Nanobody swaps against a Fusobacterium Fe/B12 periplasmic-binding domain-containing protein

The starting design was a nanobody that sat against a mostly helical patch of this Fusobacterium protein, using all three CDRs and a framework residue. All structures and outcomes here were computed, and none was tested experimentally.

Target sequence (possibly one domain of the protein): MRVLLYTSFETTSGKKTTFDDMLQQIGAVNVASEMGISGSKRINRESVIDANPDILIIPIWKSYNTKEESAKKIFQDPGLQTVKAVQKKQVYFLPYRKLTPTSQYMIDGIEALAEVIYQK

Starting nanobody: QVQLVESGGGLVQAGGSLRLSCTASGRTSSIIIMAWFRQAPGKERDRVSAISSNGRSTWYHDSVKGRFTISRDNAKNTVYLQMNSLKPEDTAVYYCAALVVDRDAKRDLYRYWGQGTQVTVSS

Computed backbone of the complex, before any changes:
Amino acid sequence: MRVLLYTSFETTSGKKTTFDDMLQQIGAVNVASEMGISGSKRINRESVIDANPDILIIPIWKSYNTKEESAKKIFQDPGLQTVKAVQKKQVYFLPYRKLTPTSQYMIDGIEALAEVIYQK
Amino acid sequence: QVQLVESGGGLVQAGGSLRLSCTASGRTSSIIIMAWFRQAPGKERDRVSAISSNGRSTWYHDSVKGRFTISRDNAKNTVYLQMNSLKPEDTAVYYCAALVVDRDAKRDLYRYWGQGTQVTVSS
């Protein structure tokens, strides 16, 4: 499973991030790391299209975006319709704190990711 | 297929200690989290502690933090729960559970469960 984190600020998380560590533990491929990205970096829409992930993970911040707004932005974007994750509706919206947990919450983050990546 | 077997339960006086063991067999390389749950009569099953299979992450329910310690021995495919300073409120059936990598699973997050071991703490 090739997984890409794609925020509403058009950023992703690659090598040396807690998101990358959690994906490694659950045996999923972090597309941002394959692309050579370290830390949190901007990623443009063309790079998302070219990467063509199997799964998109979209963080939700309580004060910045809703699941409904984020879903419209992704599913109604004509440019993203060629992306496997969009075509197969493998786009998941998770609270941001589950995707960048501090150490005492890492188990909760791993559980949340494993649920969406493997329990479908 | 993963099988989990718990041991180490029993009757103990308040303030005492017990060590629970959970040994995994079968496709143990697919395990990403081993956890202990407990269920007291009339209550829902709650996660007590968990450990990732690489050992880098542990978690404890607030009610047991500082008293219980989870550990693992991957050579033996065994997870331990050291329970110190036991209280009557810790009385429950303790279950070992495993979260596994399974791309075809359409079921509960913790797919495999042991049969449980009774822990009874008398005052």

Numbering runs sequentially along each chain, without an antibody scheme, and residues belong to the nanobody unless marked as the target's. Ile33, Ala50, Ser57 and Trp59 gathered around target Ile107, while Ile32 touched target Ile26. Arg56 formed a salt bridge with target Asp21, and framework Arg47 paired with target Asp108 and Glu111. CDR3 lay along target Glu111, Glu115 and Tyr118.

1. Ile32Tyr+Arg103Met was predicted to be severely damaging. Ile32 in CDR1 had touched target Ile26, and Arg103 in CDR3 had rested on target Tyr118. The variant had no reliable placement, so neither the added bulk nor the lost charge could be singled out.

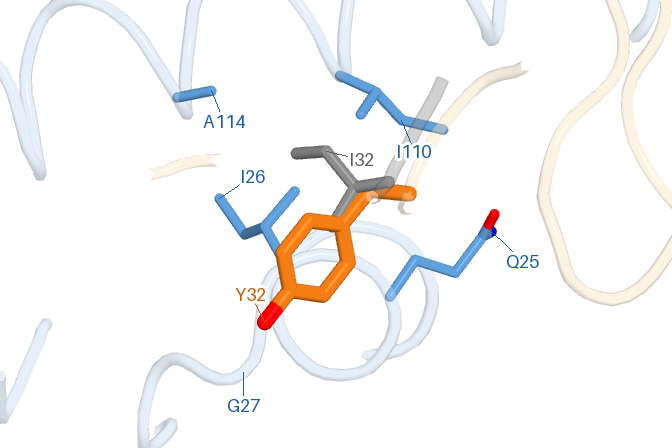
Ile32Tyr near target Ile26 and Ala114, with the old side chain gray, the new one orange and target residues blue. These views use one predicted model apiece and draw its polar contacts as dashes; the text goes by what most predictions agree on, which may be fewer bonds.

2. With Ser57Tyr+Val101Lys, computed binding went up. In CDR2, serine had reached only target Ile107, whereas tyrosine also covered target Met106 and Asp21 and hydrogen-bonded to the latter. A ring with a polar tip plausibly suited this mix of greasy and acidic surface. Lys101 in CDR3 kept valine's contact with target Tyr118, which Ile32 now touched too. The pair became the running best.

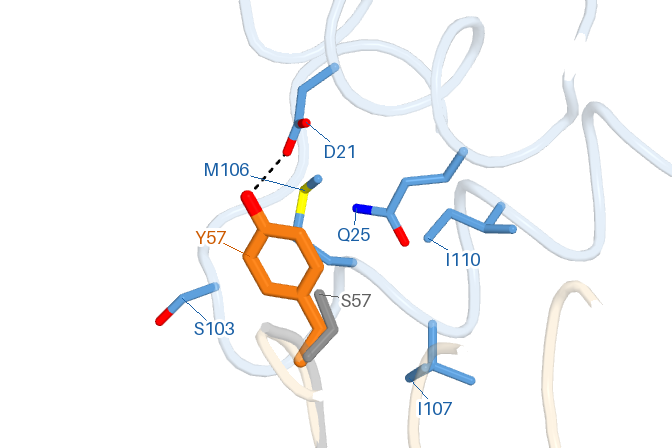
Ser57Tyr beside target Asp21, Met106 and Ile107.

3. Tyr57Ser+Lys101Phe+Asp102Ser sharply reduced predicted binding. Ser57 gave up target Asp21 and Met106. Phe101 extended to target Ile26 and Gly27, and Ser52 gained a hydrogen bond to target Gln25, but these apparently did not compensate. Position 102 stayed peripheral.

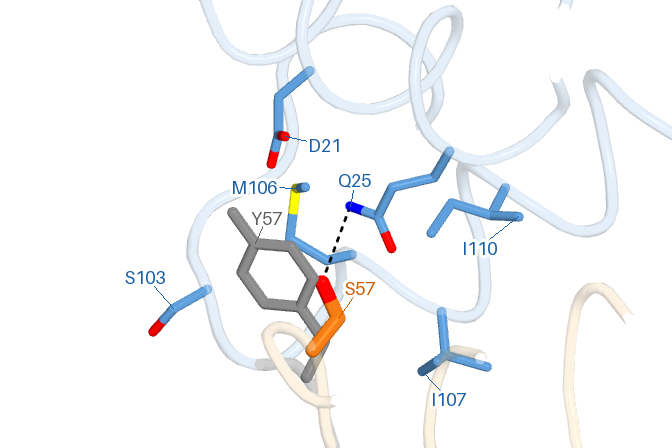
Tyr57Ser beside target Asp21, Met106 and Ile107.

4. Thr58Gln+Lys101Tyr was predicted to destabilize the complex. Position 58 in CDR2 only grazed the target either way, and Tyr101 met target Tyr118 as lysine had. The contacts left the decline unexplained.

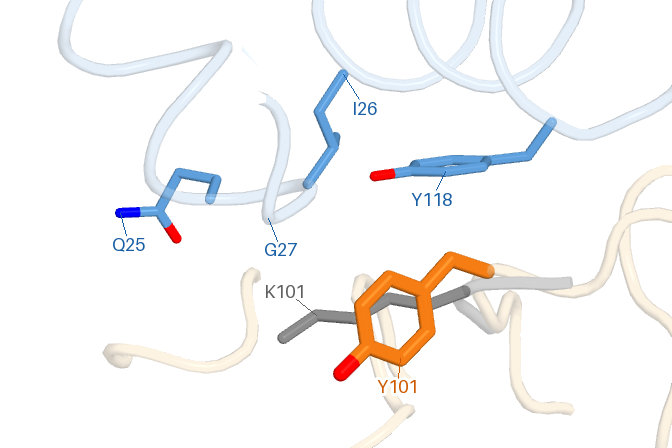
Lys101Tyr near target Ile26, Gly27 and Tyr118.

5. For Ser52Tyr+Tyr57Leu+Leu109His, computed binding fell steeply. No dependable pose emerged. Leucine could not make Tyr57's hydrogen bond to target Asp21, a ring at 52 may have crowded CDR2, and histidine replaced a CDR3 leucine lying against target Glu111 and Glu115. Any of these could have contributed.

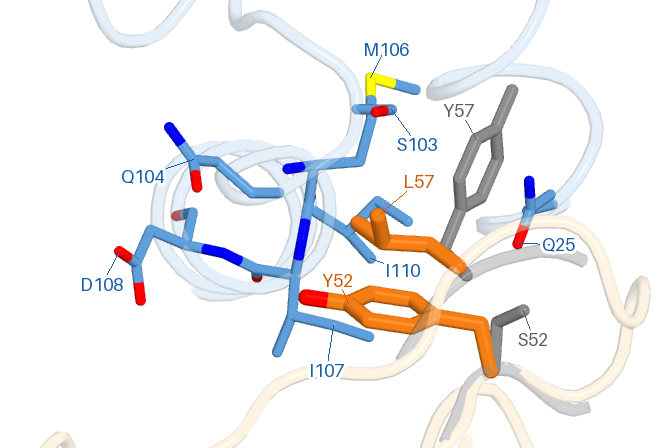
Tyr57Leu+Ser52Tyr laid onto the earlier design's pose, near target Gln25, Met106 and Ile107.

6. Ile32Leu+Arg103Leu+Leu109His was predicted to be highly damaging. Leu32 kept target Ile26 but lost target Tyr118, which Leu103 now only brushed. His109 hydrogen-bonded to target Glu115 but left target Glu111, and Tyr57 slipped off target Ile107. The loss of nonpolar contact probably outweighed the new bond.

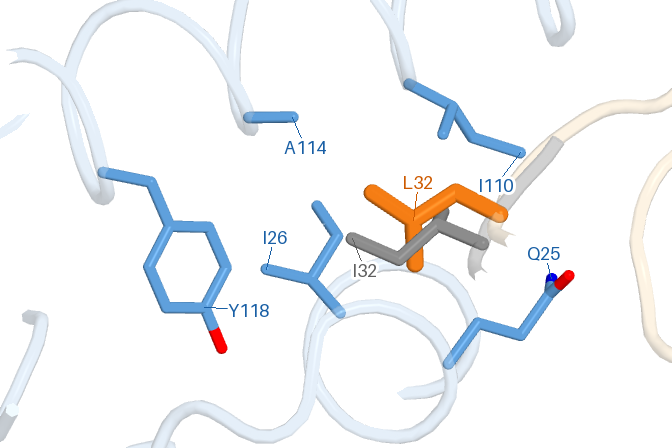
Ile32Leu near target Ile26 and Tyr118.

7. Asp104Gln+Arg107Asn left predicted binding essentially unchanged. Both CDR3 positions had been at the fringe. Gln104 made a backbone hydrogen bond with target Lys120, while Asn107 had no lasting contact. The swaps were not kept.

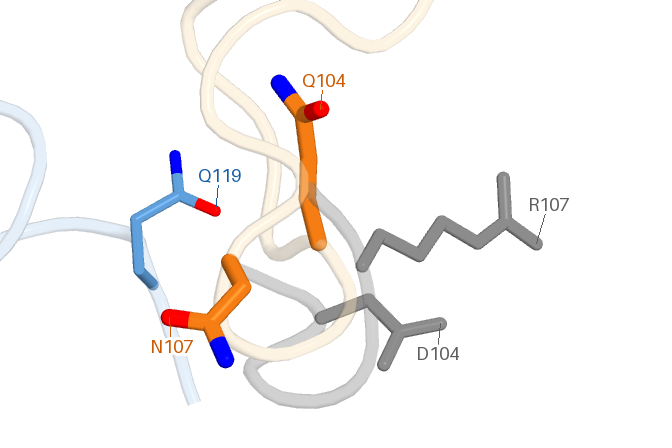
Asp104Gln+Arg107Asn near target Gln119.

8. Computed binding went down with Tyr57Phe+Ala105Gln+Leu109Tyr. Phe57 covered tyrosine's patch and target Gln25, but lacked the hydroxyl that bonded to target Asp21, a plausible cost. Gln105 touched target Lys120 as alanine had, and Tyr109 kept leucine's contacts while adding a hydrogen bond to target Glu115.

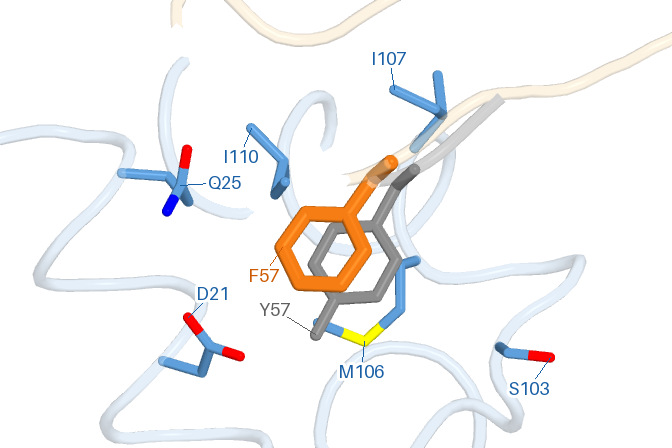
Tyr57Phe beside target Asp21, Gln25, Met106 and Ile107.

9. Arg56Leu+Leu109Asn+Tyr110Phe reduced predicted binding. Leu56 lost the salt bridge to target Asp21, Asn109 only skimmed target Glu115, and Phe110 lost tyrosine's hydrogen bond and contact with target Glu111. Each swap withdrew a partner from an acidic residue, so the cost may have been shared.

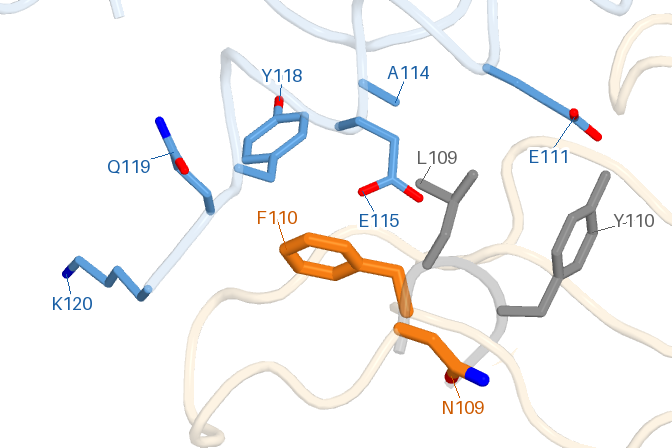
Leu109Asn+Tyr110Phe near target Glu111 and Glu115.

10. Asp102Glu+Asp104Ser+Asp108Glu was predicted to stabilize the complex. Where Asp104 had been marginal, Ser104 formed backbone-to-backbone hydrogen bonds with target Tyr118 and Lys120. Lys101 gained target Gly27, and Arg103 gained target Met1 and Lys120. Glu102 and Glu108 made little or no contact, so the benefit may have come from CDR3 settling against the target's C-terminus. This became the running best.

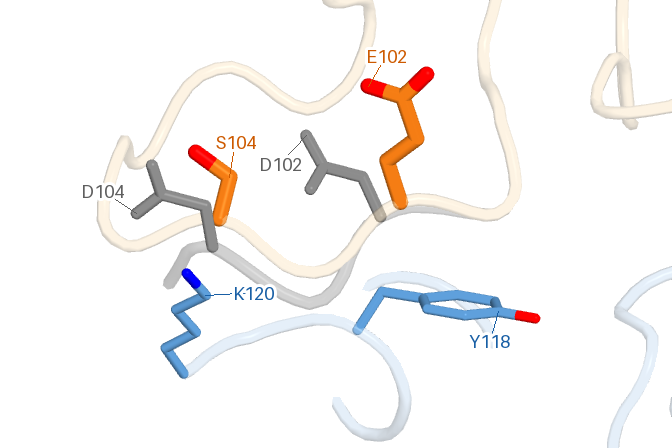
Asp104Ser+Asp102Glu near target Tyr118 and Lys120.

11. Tyr57Ser+Leu99Tyr+Glu102Asp greatly reduced predicted binding. Ser57 hydrogen-bonded to target Gln25 but lost target Asp21 and Met106. In CDR3, Tyr99 kept leucine's contacts with target Glu111 and Ala114 and added hydrogen bonds to the target backbone, while Asp102 stayed marginal. Ser104's backbone bonds vanished, perhaps because the larger residue at 99 shifted the loop.

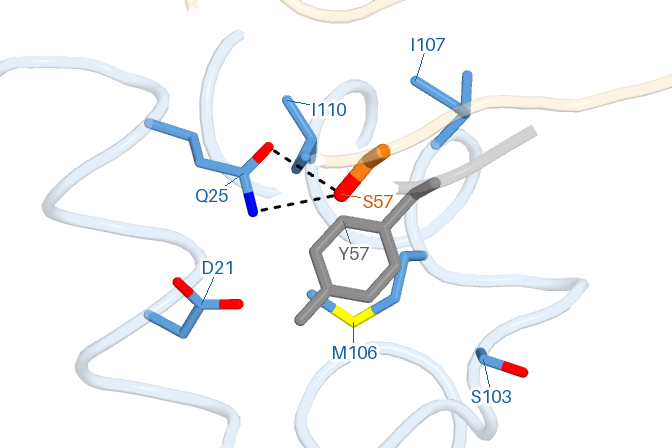
Tyr57Ser near target Asp21, Gln25 and Ile107.

12. Ile32Asn+Tyr57Arg+Ser104Tyr was predicted to destabilize the complex badly. Asn32 lost target Tyr118. Arg57 formed a salt bridge with target Asp21, but Arg56 lost its own, suggesting that the arginines competed. Tyr104 kept the backbone bonds, so those did not require serine.

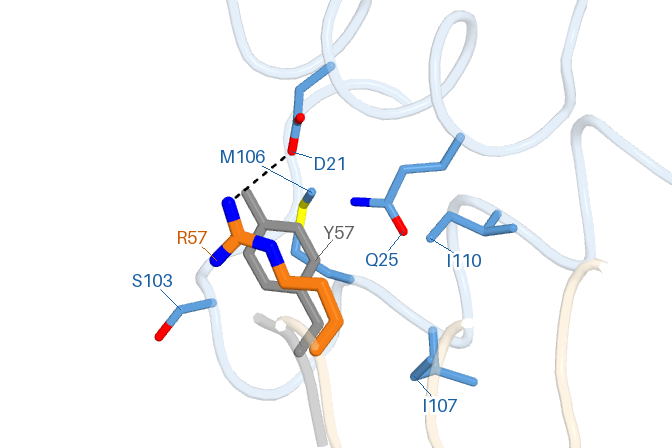
Tyr57Arg beside target Asp21, Met106 and Ile107.

13. With Ala50Ile+Leu109Phe, computed binding dropped. Ile50 in CDR2 still touched target Ile107, and Phe109 added target Gln119 to leucine's contacts. However, Leu99 left target Glu111 and Ala114, and Ser104 lost its bond to target Lys120. The extra bulk may have pried CDR3 away.

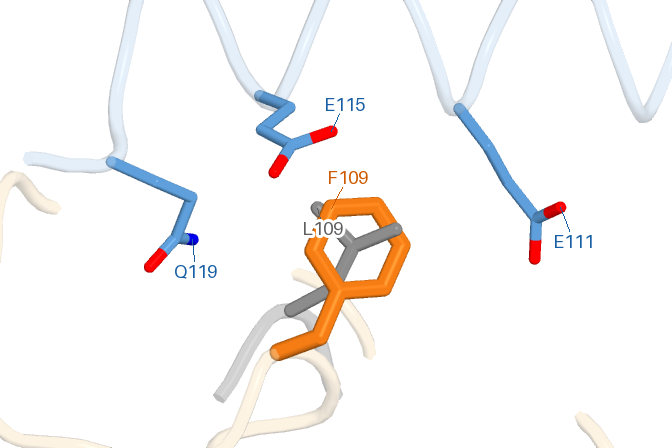
Leu109Phe near target Glu111, Glu115 and Gln119.

14. Tyr57Ser+Glu102Asp+Ser104Asp was predicted to be damaging. Ser57 retained only target Ile107, and Asp102 remained at the edge. Asp104 lost the backbone bonds, possibly because its negative charge sat poorly near the target's C-terminus.

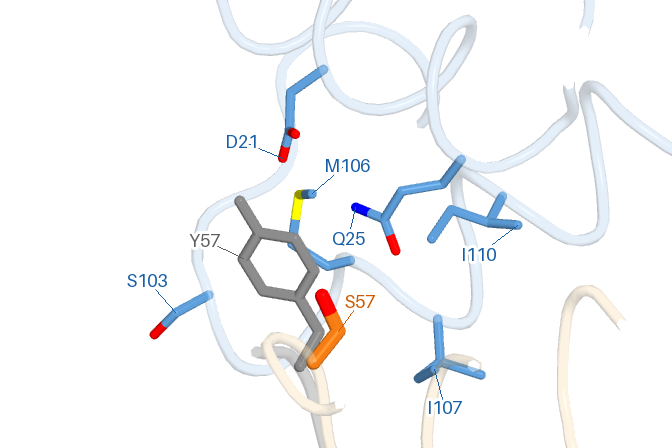
Tyr57Ser beside target Asp21, Met106 and Ile107.

15. Computed binding went far down with Tyr57Phe+Leu99Lys. Phe57 lost the hydrogen bond to target Asp21 and the contact with target Ile107, and Lys101 left target Gly27. Lys99 kept leucine's contacts but formed no salt bridge with target Glu111, so its charge may have been partly buried without a partner.

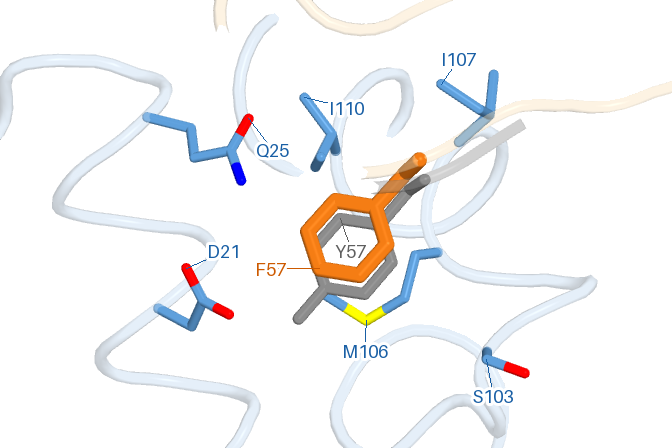
Tyr57Phe near target Asp21, Met106 and Ile107.

16. Asn54Ser+Lys101Ile+Arg103Leu lowered predicted binding. Ser54 in CDR2 gained a hydrogen bond to target Gln25, but Ile101 lost target Gly27 and Leu103 lost target Met1 and Lys120. Ile32 and Leu99 also shed contacts. The shorter, uncharged CDR3 side chains seemed to cover this edge less well.

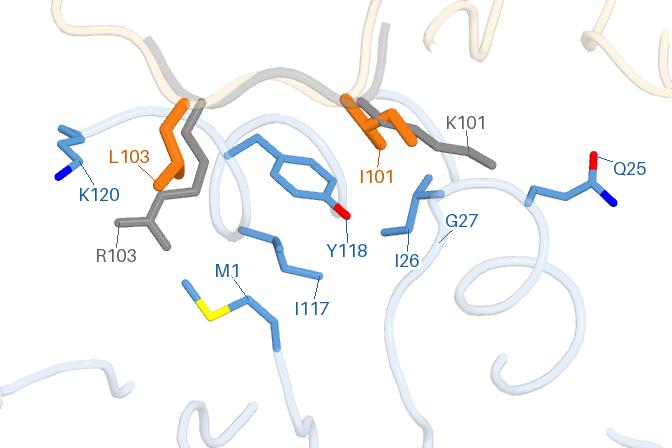
Arg103Leu+Lys101Ile near target Met1, Gly27, Tyr118 and Lys120.

17. Tyr57Ser+Lys101Leu+Glu108Thr was predicted to be very damaging. Ser57 again held only target Ile107, Leu101 lost target Gly27, and Thr108 merely grazed target Gln119. Ile32 and Arg103 both came off target Tyr118, suggesting that both ends of the interface had loosened.

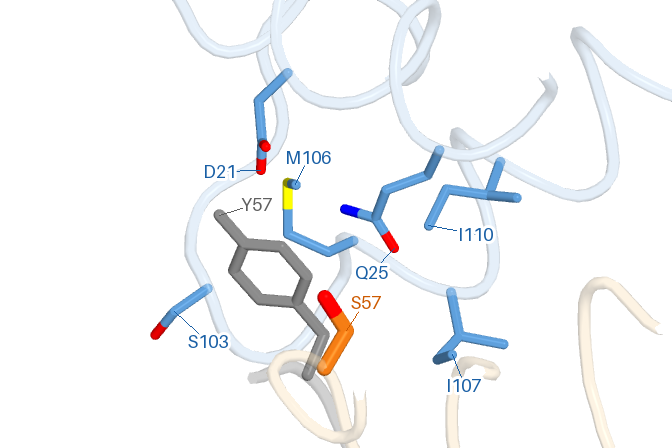
Tyr57Ser beside target Asp21, Met106 and Ile107.

The best design overall was design 10, carrying Ser57Tyr+Val101Lys+Asp102Glu+Asp104Ser+Asp108Glu. Its predicted binding was much improved over the start, and its interface was modelled with confidence.

Final nanobody: QVQLVESGGGLVQAGGSLRLSCTASGRTSSIIIMAWFRQAPGKERDRVSAISSNGRYTWYHDSVKGRFTISRDNAKNTVYLQMNSLKPEDTAVYYCAALVKERSAKRELYRYWGQGTQVTVSS

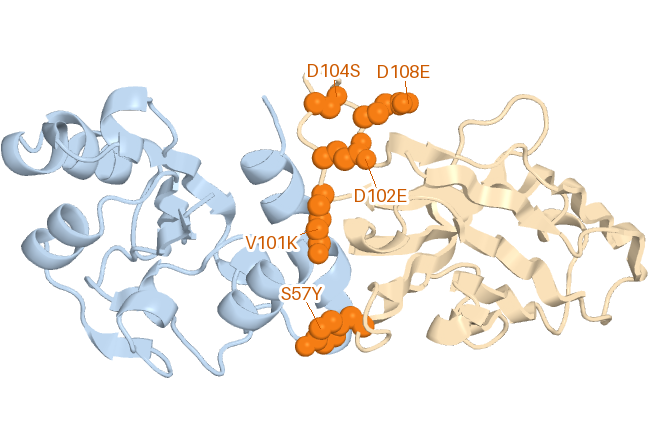
The whole final complex, with the target pale blue, the nanobody pale orange and side chains that differ from the start as orange spheres.

Since no swap was tested alone, preferences at single positions remain inferences. The predictions favored a hydrophobic center, with Ile33, Ala50 and Trp59 around target Ile107. Beside it they favored tyrosine at 57, offering a ring to target Met106 and Ile107 and a hydroxyl to target Asp21. Every design that replaced this tyrosine fared worse. The target's acidic residues were met by Arg47, Arg56 and the hydroxyl of Tyr110.

Toward the target's C-terminus, the predictions favored Ile32 spanning target Ile26 and Tyr118, long basic side chains at 101 and 103, leucines at 99 and 109, and an uncharged residue such as serine at 104 that allowed backbone pairing. They argued against aspartate at 104, adjacent arginines at 56 and 57, extra bulk at 50, 99 or 109, and giving up established packing for a new hydrogen bond.